# Side-chain edits in a minibinder against a transcription-repair-coupling factor domain

The target comes from a gammaproteobacterial transcription-repair-coupling factor C-terminal domain-containing protein, and the binder is a 90-residue minibinder.

Target sequence: MNLHVQELIPDDYLPDVHMRLILYKRIANADTFDALDDLKAEVIDRFGALPEAARSLFRSTEIRLASEALGIARIDVGPASGRLDFDADTPVHPLTVVGLVQGEADVYRLEDATTLRFSSATLAEPEARFEFVEGLLERLAPPVPAPVPASVAATA

Starting binder: SKALEERLERLRKKREALLAILLEIFKAILAEALKLPDAKESKDGNFDAKRAAFNAFLAEQVAIYDYYQQRLYIVRDDEEDTRERMRAQQ

Backbone model:
């Protein structure tokens, strides 16, 4: 996963190289939003308000967690364009993807049966790039499952 | 117990089969969408007929996809219930 933004924790925020490497490992190993939120709170308590690079690192990690929940194997977003690769077990509904490429053809296109590509001038700015990706993942999220009709449940 | 372990294995096989079906439908829909020409690059011809055929295909495949997705949710709920019963026997 790569958003091409500065994510290196500055020396003046956390001078101890060993502690920075441990922190990078803990962030990379965070498996839930709650674990990541607890880690963020711990970092703020110990070292103070997050500098921009640290905020970007946590925000990119939140995007990683959201993308994993959506069965997205790869996200790569640069200043002009990006891509999403779907995993075999993706819960993303294929109608949602078709709706993006048919409804917004100047932004979204398919490269193949498992790769969604997109381009936008707004990707040039890091904040807008984050917002674009977060909004896209929100749009790809499947709806909350409806209650199963009794006839379908009986055939299970 | 052994009965719960066997049930969990059967449910796992069902889940894997349903995921394979869902992936085939997902890929078939997107592969057909990929064949449509861009609106910007469409020249006069049979573009409306191609889109109508795709929309008919899409409606049929989405209904099949949704049916199997509901079956998958049931299997996943049964798996979790079975795991909870196994934990309760500890």
């Amino acid at each position: 996963m790569n958003l091409h933004v500065q994510e290196l924790i500055p020396d003046d925020y956390l001078p101890d190289v060993h502690m920075r490497l441990i922190l990078y490992k803990r962030i990379a190993n965070a498996d839930t939003f709650d674990a990541l939120d607890d880690l963020k709170a711990e970092v703020i308590d110990r070292f103070g308000a997050l500098p921009e690079a640290a905020r970007s690192l946590f925000r990119s990690t939140e995007i990683r967690l959201a993308s994993e929940a959506l069965g997205i194997a790869r996200i790569d977003v640069g200043p002009a364009s990006g891509r999403l690769d779907f995993d075999a077990d993706t819960p993303v509904h294929p109608l949602t993807v078709v709706g993006l490429v048919q409804g917004e053809a100047d932004v979204y296109r398919l490269e193949d049966a498992t790769t969604l590509r997109f381009s936008s001038a707004t990707l040039a700015e890091p904040e807008a790039r984050f917002e674009f990706v977060e909004g896209l993942l929100e749009r790809l999220a499947p709806p909350v499952p409806a209650p199963v009709p009794a006839s379908v449940a009986a055939t299970a | 117990s052994k009965a719960l372990e066997e049930r969990l294995e059967r449910l796992r096989k069902k889940r894997e089969a349903l995921l394979a079906i869902l992936l085939e439908i997902f890929k078939a829909i997107l592969a057909e969408a990929l064949k449509l020409p861009d609106a910007k690059e469409s020249k006069d011809g049979n573009f409306d007929a191609k889109r109508a055929a795709f929309n008919a295909f899409l409606a049929e495949q989405v209904a099949i996809y949704d049916y199997y997705q509901q079956r998958l949710y049931i299997v996943r709920d049964d798996e979790e219930d079975t795991r909870e019963r196994m934990r309760a026997q500890q």

The site centers on a short target helix bearing P94, L95, V97 and V98, flanked by residues 86–93 on one side and 110–114 on the other. Binder helix 1 runs across both flanking segments and P94. Binder helix 2 meets target H93 and the short helix, then reaches the target's C-terminal stretch, from P145 to A156.

All structures and effects on binding here are computed rather than measured. Each trial edits the incumbent, the highest-ranked design so far, and is compared with it.

## Trial 1: F26L

F26L gives much lower predicted affinity. In the incumbent, this helix 1 phenylalanine rests against target F86, T90 and P94, whereas the leucine variant cannot be placed reliably on the target. Leucine is still hydrophobic, so the size and flat face of the ring probably matter. F26 stays.

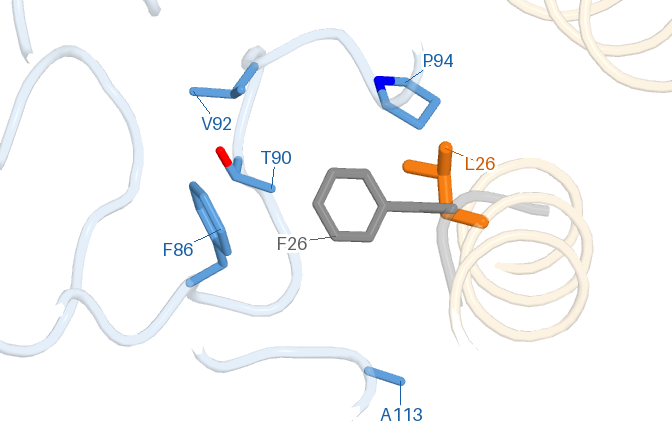
F26L laid onto the earlier design's pose, with the old side chain in gray, the new one in orange, and target F86, T90, V92, P94 and A113 in blue. Only one of the repeated predictions is pictured each time, with dashes for its possible hydrogen bonds; a bond that most other predictions lack is treated as absent in the text.

## Trial 2: L30I

L30I is computed to be strongly unfavorable and is dropped. One turn along from F26, binder L30 nestles among target P94, V97, L110 and A113. With isoleucine, the binding mode becomes uncertain. The two side chains are the same size, which points to shape: isoleucine branches next to the backbone and may fit this hydrophobic patch poorly.

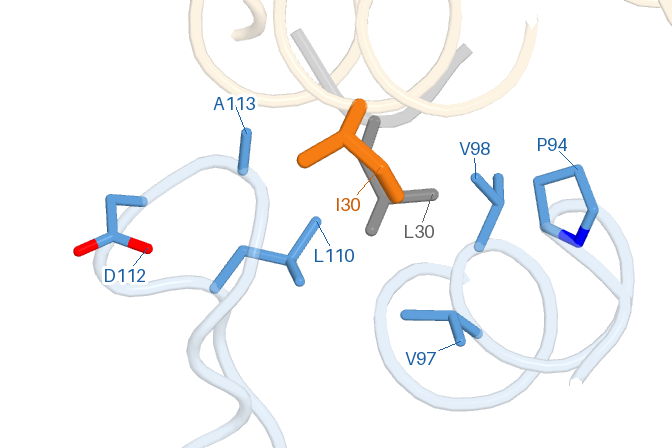
L30I with target P94, V97, V98, L110, D112 and A113.

## Trial 3: L34W

With L34W, predicted affinity is lower. The helix 1 leucine touches target L110 and D112, and tryptophan keeps those neighbors while adding E111. The contacts alone do not explain the loss, though a bulky ring may be awkward beside these acidic strand residues. The incumbent keeps L34.

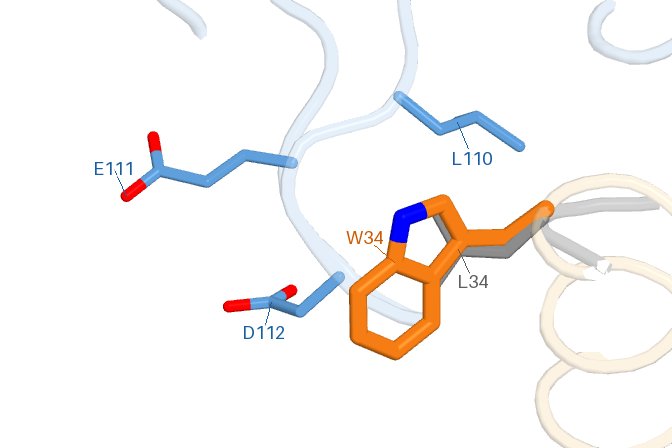
L34W beside target L110, E111 and D112.

## Trial 4: Q69E

Q69E, in helix 2, is computed to be unfavorable. Glutamine only grazes target P91, and glutamate makes similarly marginal contact with P91 and H93. The new charge may lose some hydration without gaining a firm partner in return, and the edit is not kept.

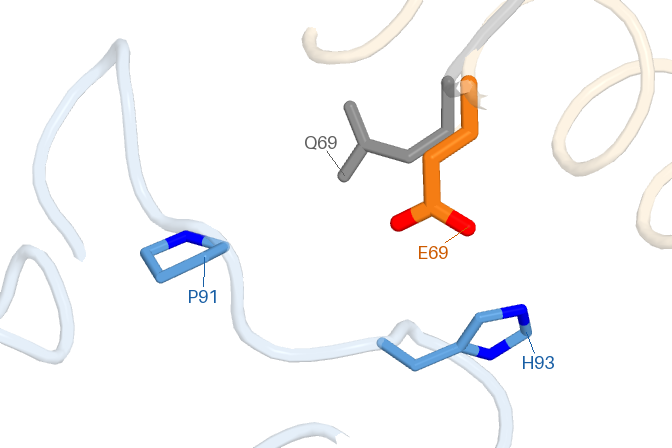
Q69E near target P91 and H93.

## Trial 5: F26Y

Predicted affinity is far lower for F26Y. The phenylalanine's fit against target F86, T90 and P94 gives way to a complex too uncertain to interpret. Tyrosine adds only a hydroxyl, so the site may lack room or a hydrogen-bond partner for it. Together with F26L, this suggests that neither hydrophobicity nor aromaticity alone is enough. F26 is retained.

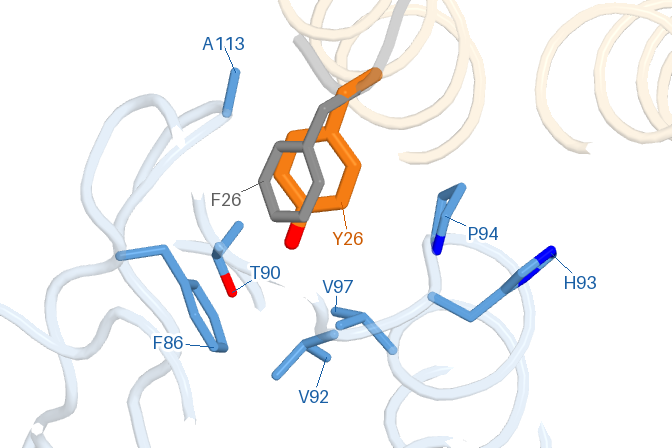
F26Y among target residues including F86, T90, H93 and P94.

## Trial 6: F26S, L34Y and I74Y

The combination of F26S, L34Y and I74Y is computed to be highly unfavorable and is set aside. In the incumbent, F26 lies by target F86, T90 and P94, L34 by L110 and D112, and I74 of helix 2 by V148, V152 and A156. The variant has no dependable placement. Swapping the F26 ring for a small polar group is a plausible cause, but the three effects cannot be separated.

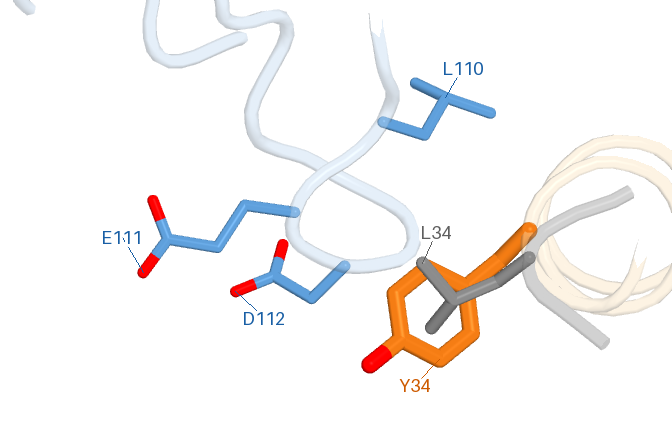
L34Y, one of the three edits, with target L110, E111 and D112.

## Trial 7: I74H

I74H leaves predicted affinity about the same. Isoleucine lies against V148, V152 and A156 in the target's C-terminal stretch, while histidine finds no lasting partner. Since losing those contacts costs so little, they probably contribute little in this design. The incumbent is unchanged.

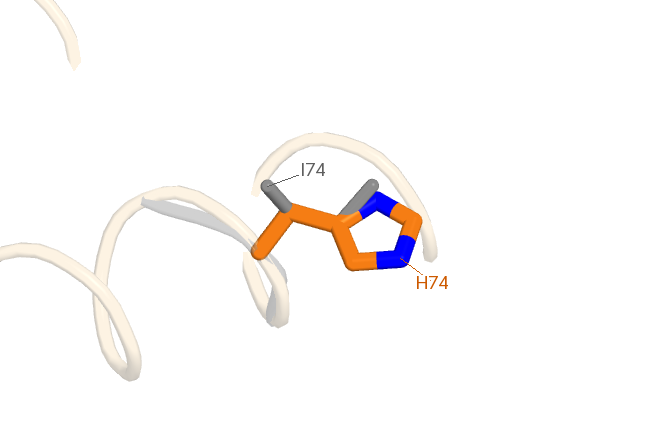
I74H with the old binder laid onto the new pose and no target residue close enough to draw.

## Trial 8: L34F, R51A and L58I

Together, L34F, R51A and L58I give much lower predicted affinity. Beforehand, binder L34 meets target L110 and D112, while on helix 2, R51 brushes target Q102 and L58 rests on target L95. Afterward, the binder's position is unresolved. Extra bulk at 34 or altered branching at 58 could disturb the fit, and R51A cannot be excluded. None of the edits carries forward.

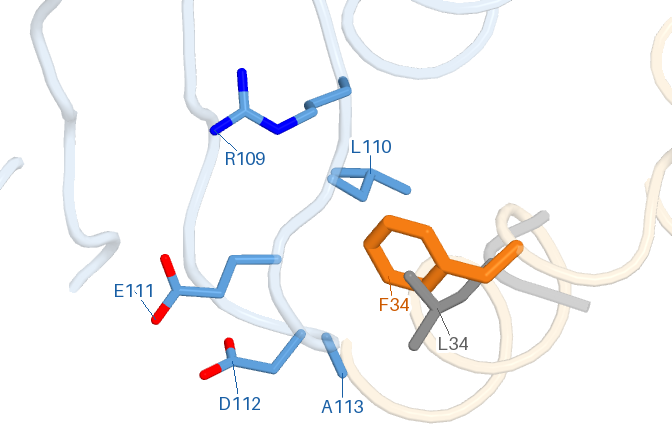
L34F, with the variant laid onto the earlier design's pose, beside target R109 through A113.

## Trial 9: F54D

F54D is computed to be very unfavorable. This helix 2 phenylalanine covers target V98, and the aspartate variant yields no trustworthy arrangement of the two chains. A short, charged side chain is presumably a poor substitute for a ring over a nonpolar surface. F54 remains.

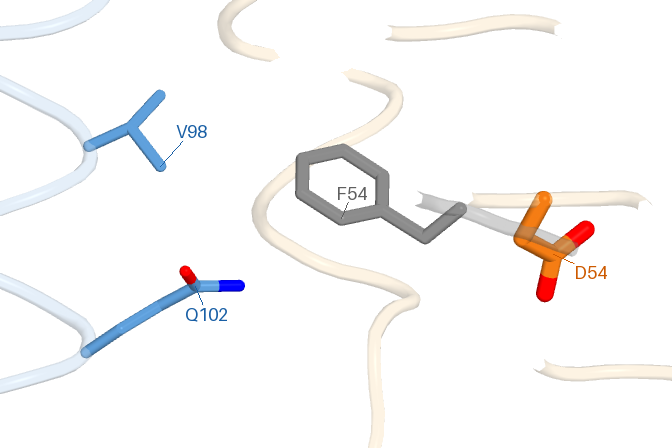
F54D with target V98 and Q102.

## Trial 10: K27Y

For K27Y, predicted affinity is much lower, so the lysine stays. From helix 1 it lies along target A113 and T114, but tyrosine retains only T114. Binder L30 also loses its contact with target P94. The rigid ring may shift the helix where flexible lysine could adapt, spreading the cost beyond the edited position.

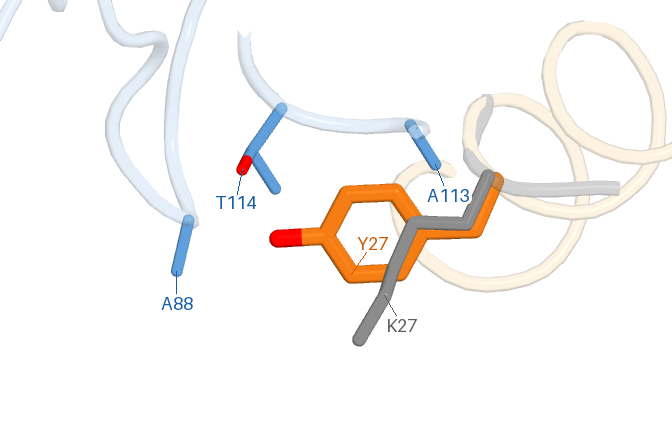
K27Y near target A88, A113 and T114.

## Trial 11: L58F

L58F is computed to be unfavorable by a wide margin. Binder L58 sits against target L95, and with phenylalanine there is no reliable bound model to inspect. A larger ring may overfill the space between the helices. The edit is discarded.

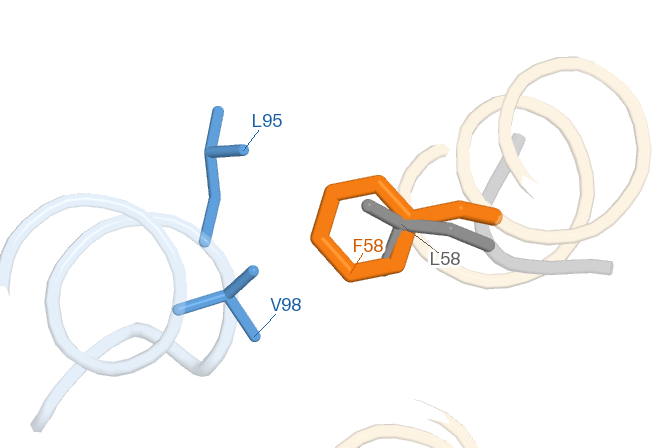
L58F with target L95 and V98.

## Trial 12: Y65N

Y65N makes predicted affinity far lower. The helix 2 tyrosine leans on target H93 and P94, while the asparagine variant's placement is doubtful. Aromatic faces pair well with histidine and proline rings, and asparagine probably cannot supply that surface. The starting design is still the incumbent.

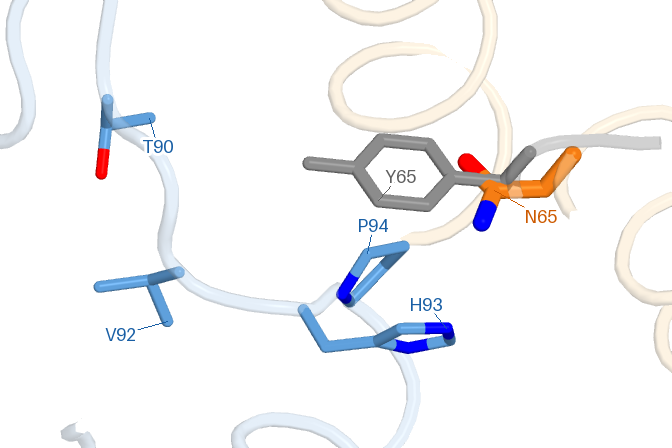
Y65N with target T90, V92, H93 and P94.

## Trial 13: L19K

Predicted affinity is higher with L19K. On helix 1, leucine presents a nonpolar side chain to D89 in a target loop, and lysine turns that contact into a salt bridge. Matching the target's negative charge is the likely benefit. This variant becomes the incumbent.

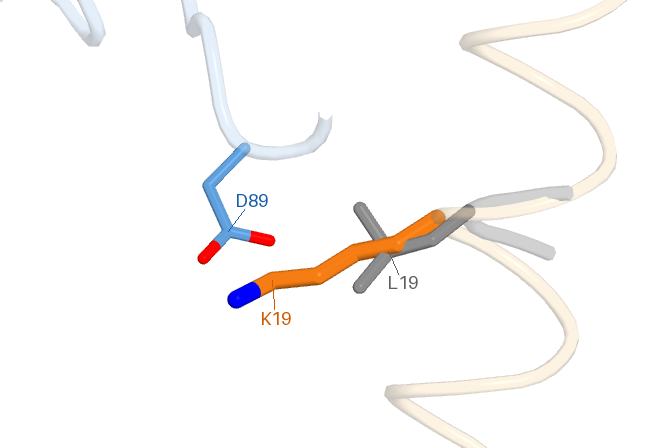
L19K beside target D89.

## Trial 14: P37Q

P37Q is computed to be strongly favorable. Proline at this helix 1 position has no persistent contact with the target. Glutamine lies against target R109 and L110 and hydrogen-bonds to the L110 backbone, and binder E41 gains a salt bridge with R109.

Two effects may combine: the amide can satisfy a backbone group on the target strand, and removing proline may let the helix continue more regularly, positioning E41. The new incumbent carries both L19K and P37Q.

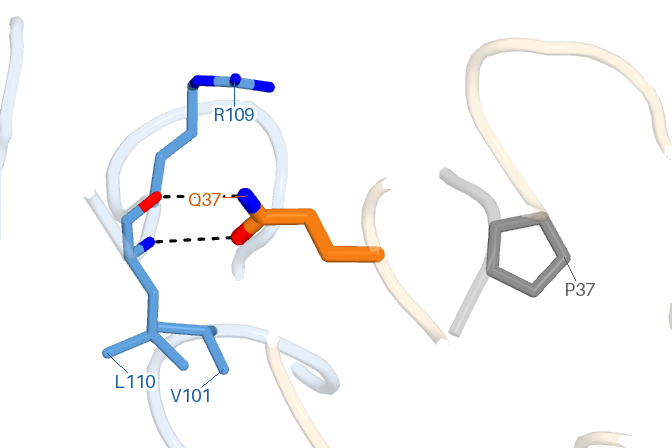
P37Q with target V101, R109 and L110.

## Trial 15: D81L

D81L is computed to be roughly neutral. Neither aspartate nor leucine at this helix 2 position engages the target consistently here, so the added hydrophobic surface appears to go unused. The incumbent keeps D81.

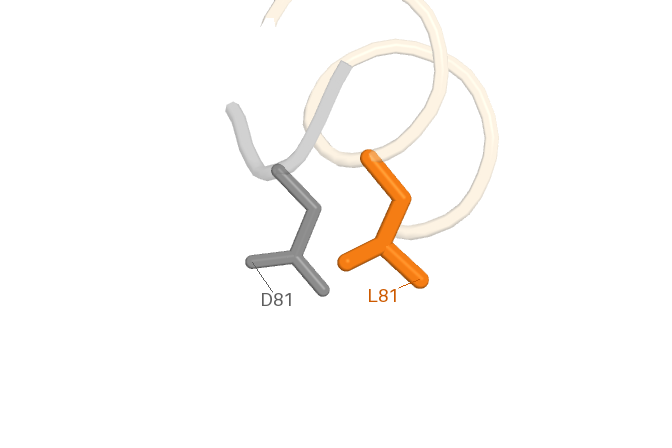
D81L, with no target residue near enough to be shown.

## Trial 16: L23F, D77A and D78G

With L23F, D77A and D78G together, predicted affinity is higher. On helix 1, L23 touches only target A88, whereas F23 also reaches D87, T90 and T114. On helix 2, neither aspartate has a stable target contact, but A77 settles against target V148 and A153, and G78 skims A153 and A156. Elsewhere, binder R7 gains hydrogen bonds to the backbone of target A153 and A154, and binder L11 meets A156.

The ring may fill spare room between the loops, and removing two carboxylates may let the target's nonpolar C-terminal stretch approach. No single edit can take the credit, and all three join the incumbent.

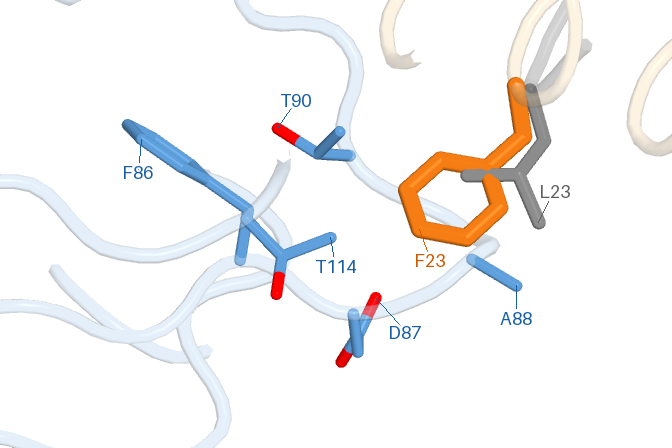
L23F, one of the three edits, with target F86, D87, A88, T90 and T114.

## Trial 17: A77S

Predicted affinity is essentially unchanged by A77S. Serine keeps alanine's contact with target V148 but loses A153, suggesting that either small side chain is tolerated. The incumbent retains A77.

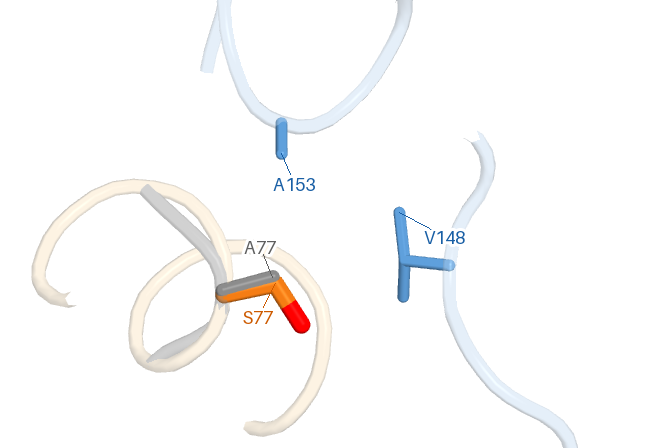
A77S beside target V148 and A153.

## The highest-ranked design

The best design is the trial 16 variant, carrying L19K, L23F, P37Q, D77A and D78G. Its predicted affinity is much higher than that of the start, and its interface is modelled with confidence.

Final binder: SKALEERLERLRKKREALKAILFEIFKAILAEALKLQDAKESKDGNFDAKRAAFNAFLAEQVAIYDYYQQRLYIVRAGEEDTRERMRAQQ

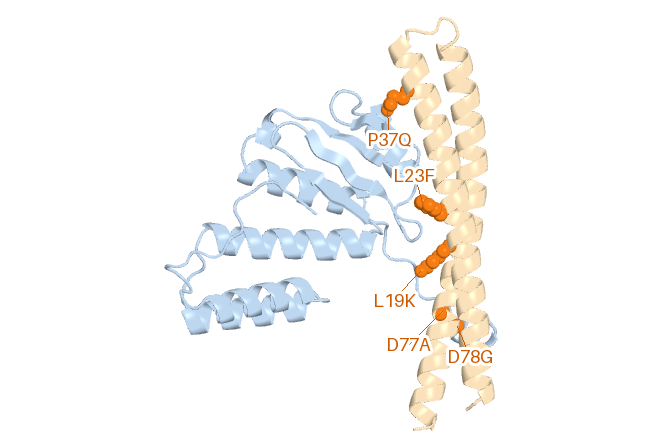
The final complex, with the target in pale blue, the binder in pale orange and the side chains that differ from the start as orange spheres.

## What this target wants from a binder

The predictions favor a closely fitted hydrophobic center around target P94, L95, V97 and V98. The binder supplies it with phenylalanine at 26 and 54, leucine at 30 and 58, and tyrosine at 65. Beside these, lysine is preferred to tyrosine at 27, and leucine to tryptophan at 34.

Around that center, they favor polar groups with specific partners: binder K19 for target D89, and binder Q37 for the target L110 backbone, accompanied by binder E41 pairing with target R109. F23 and small residues at binder positions 77 and 78 are favored as a set, with alanine or serine about equal at 77. Positions 74 and 81 each tolerate the one substitution tried, although both trials precede the final design, in which binder D81 touches target A153 and A154.

The predictions argue against proline at binder position 37, acidic replacements at 54 or 69, and a small polar residue at 65. They also warn against assuming that conservative swaps are safe in the center, where F26L, F26Y, L30I and L58F each bring a large loss in predicted affinity.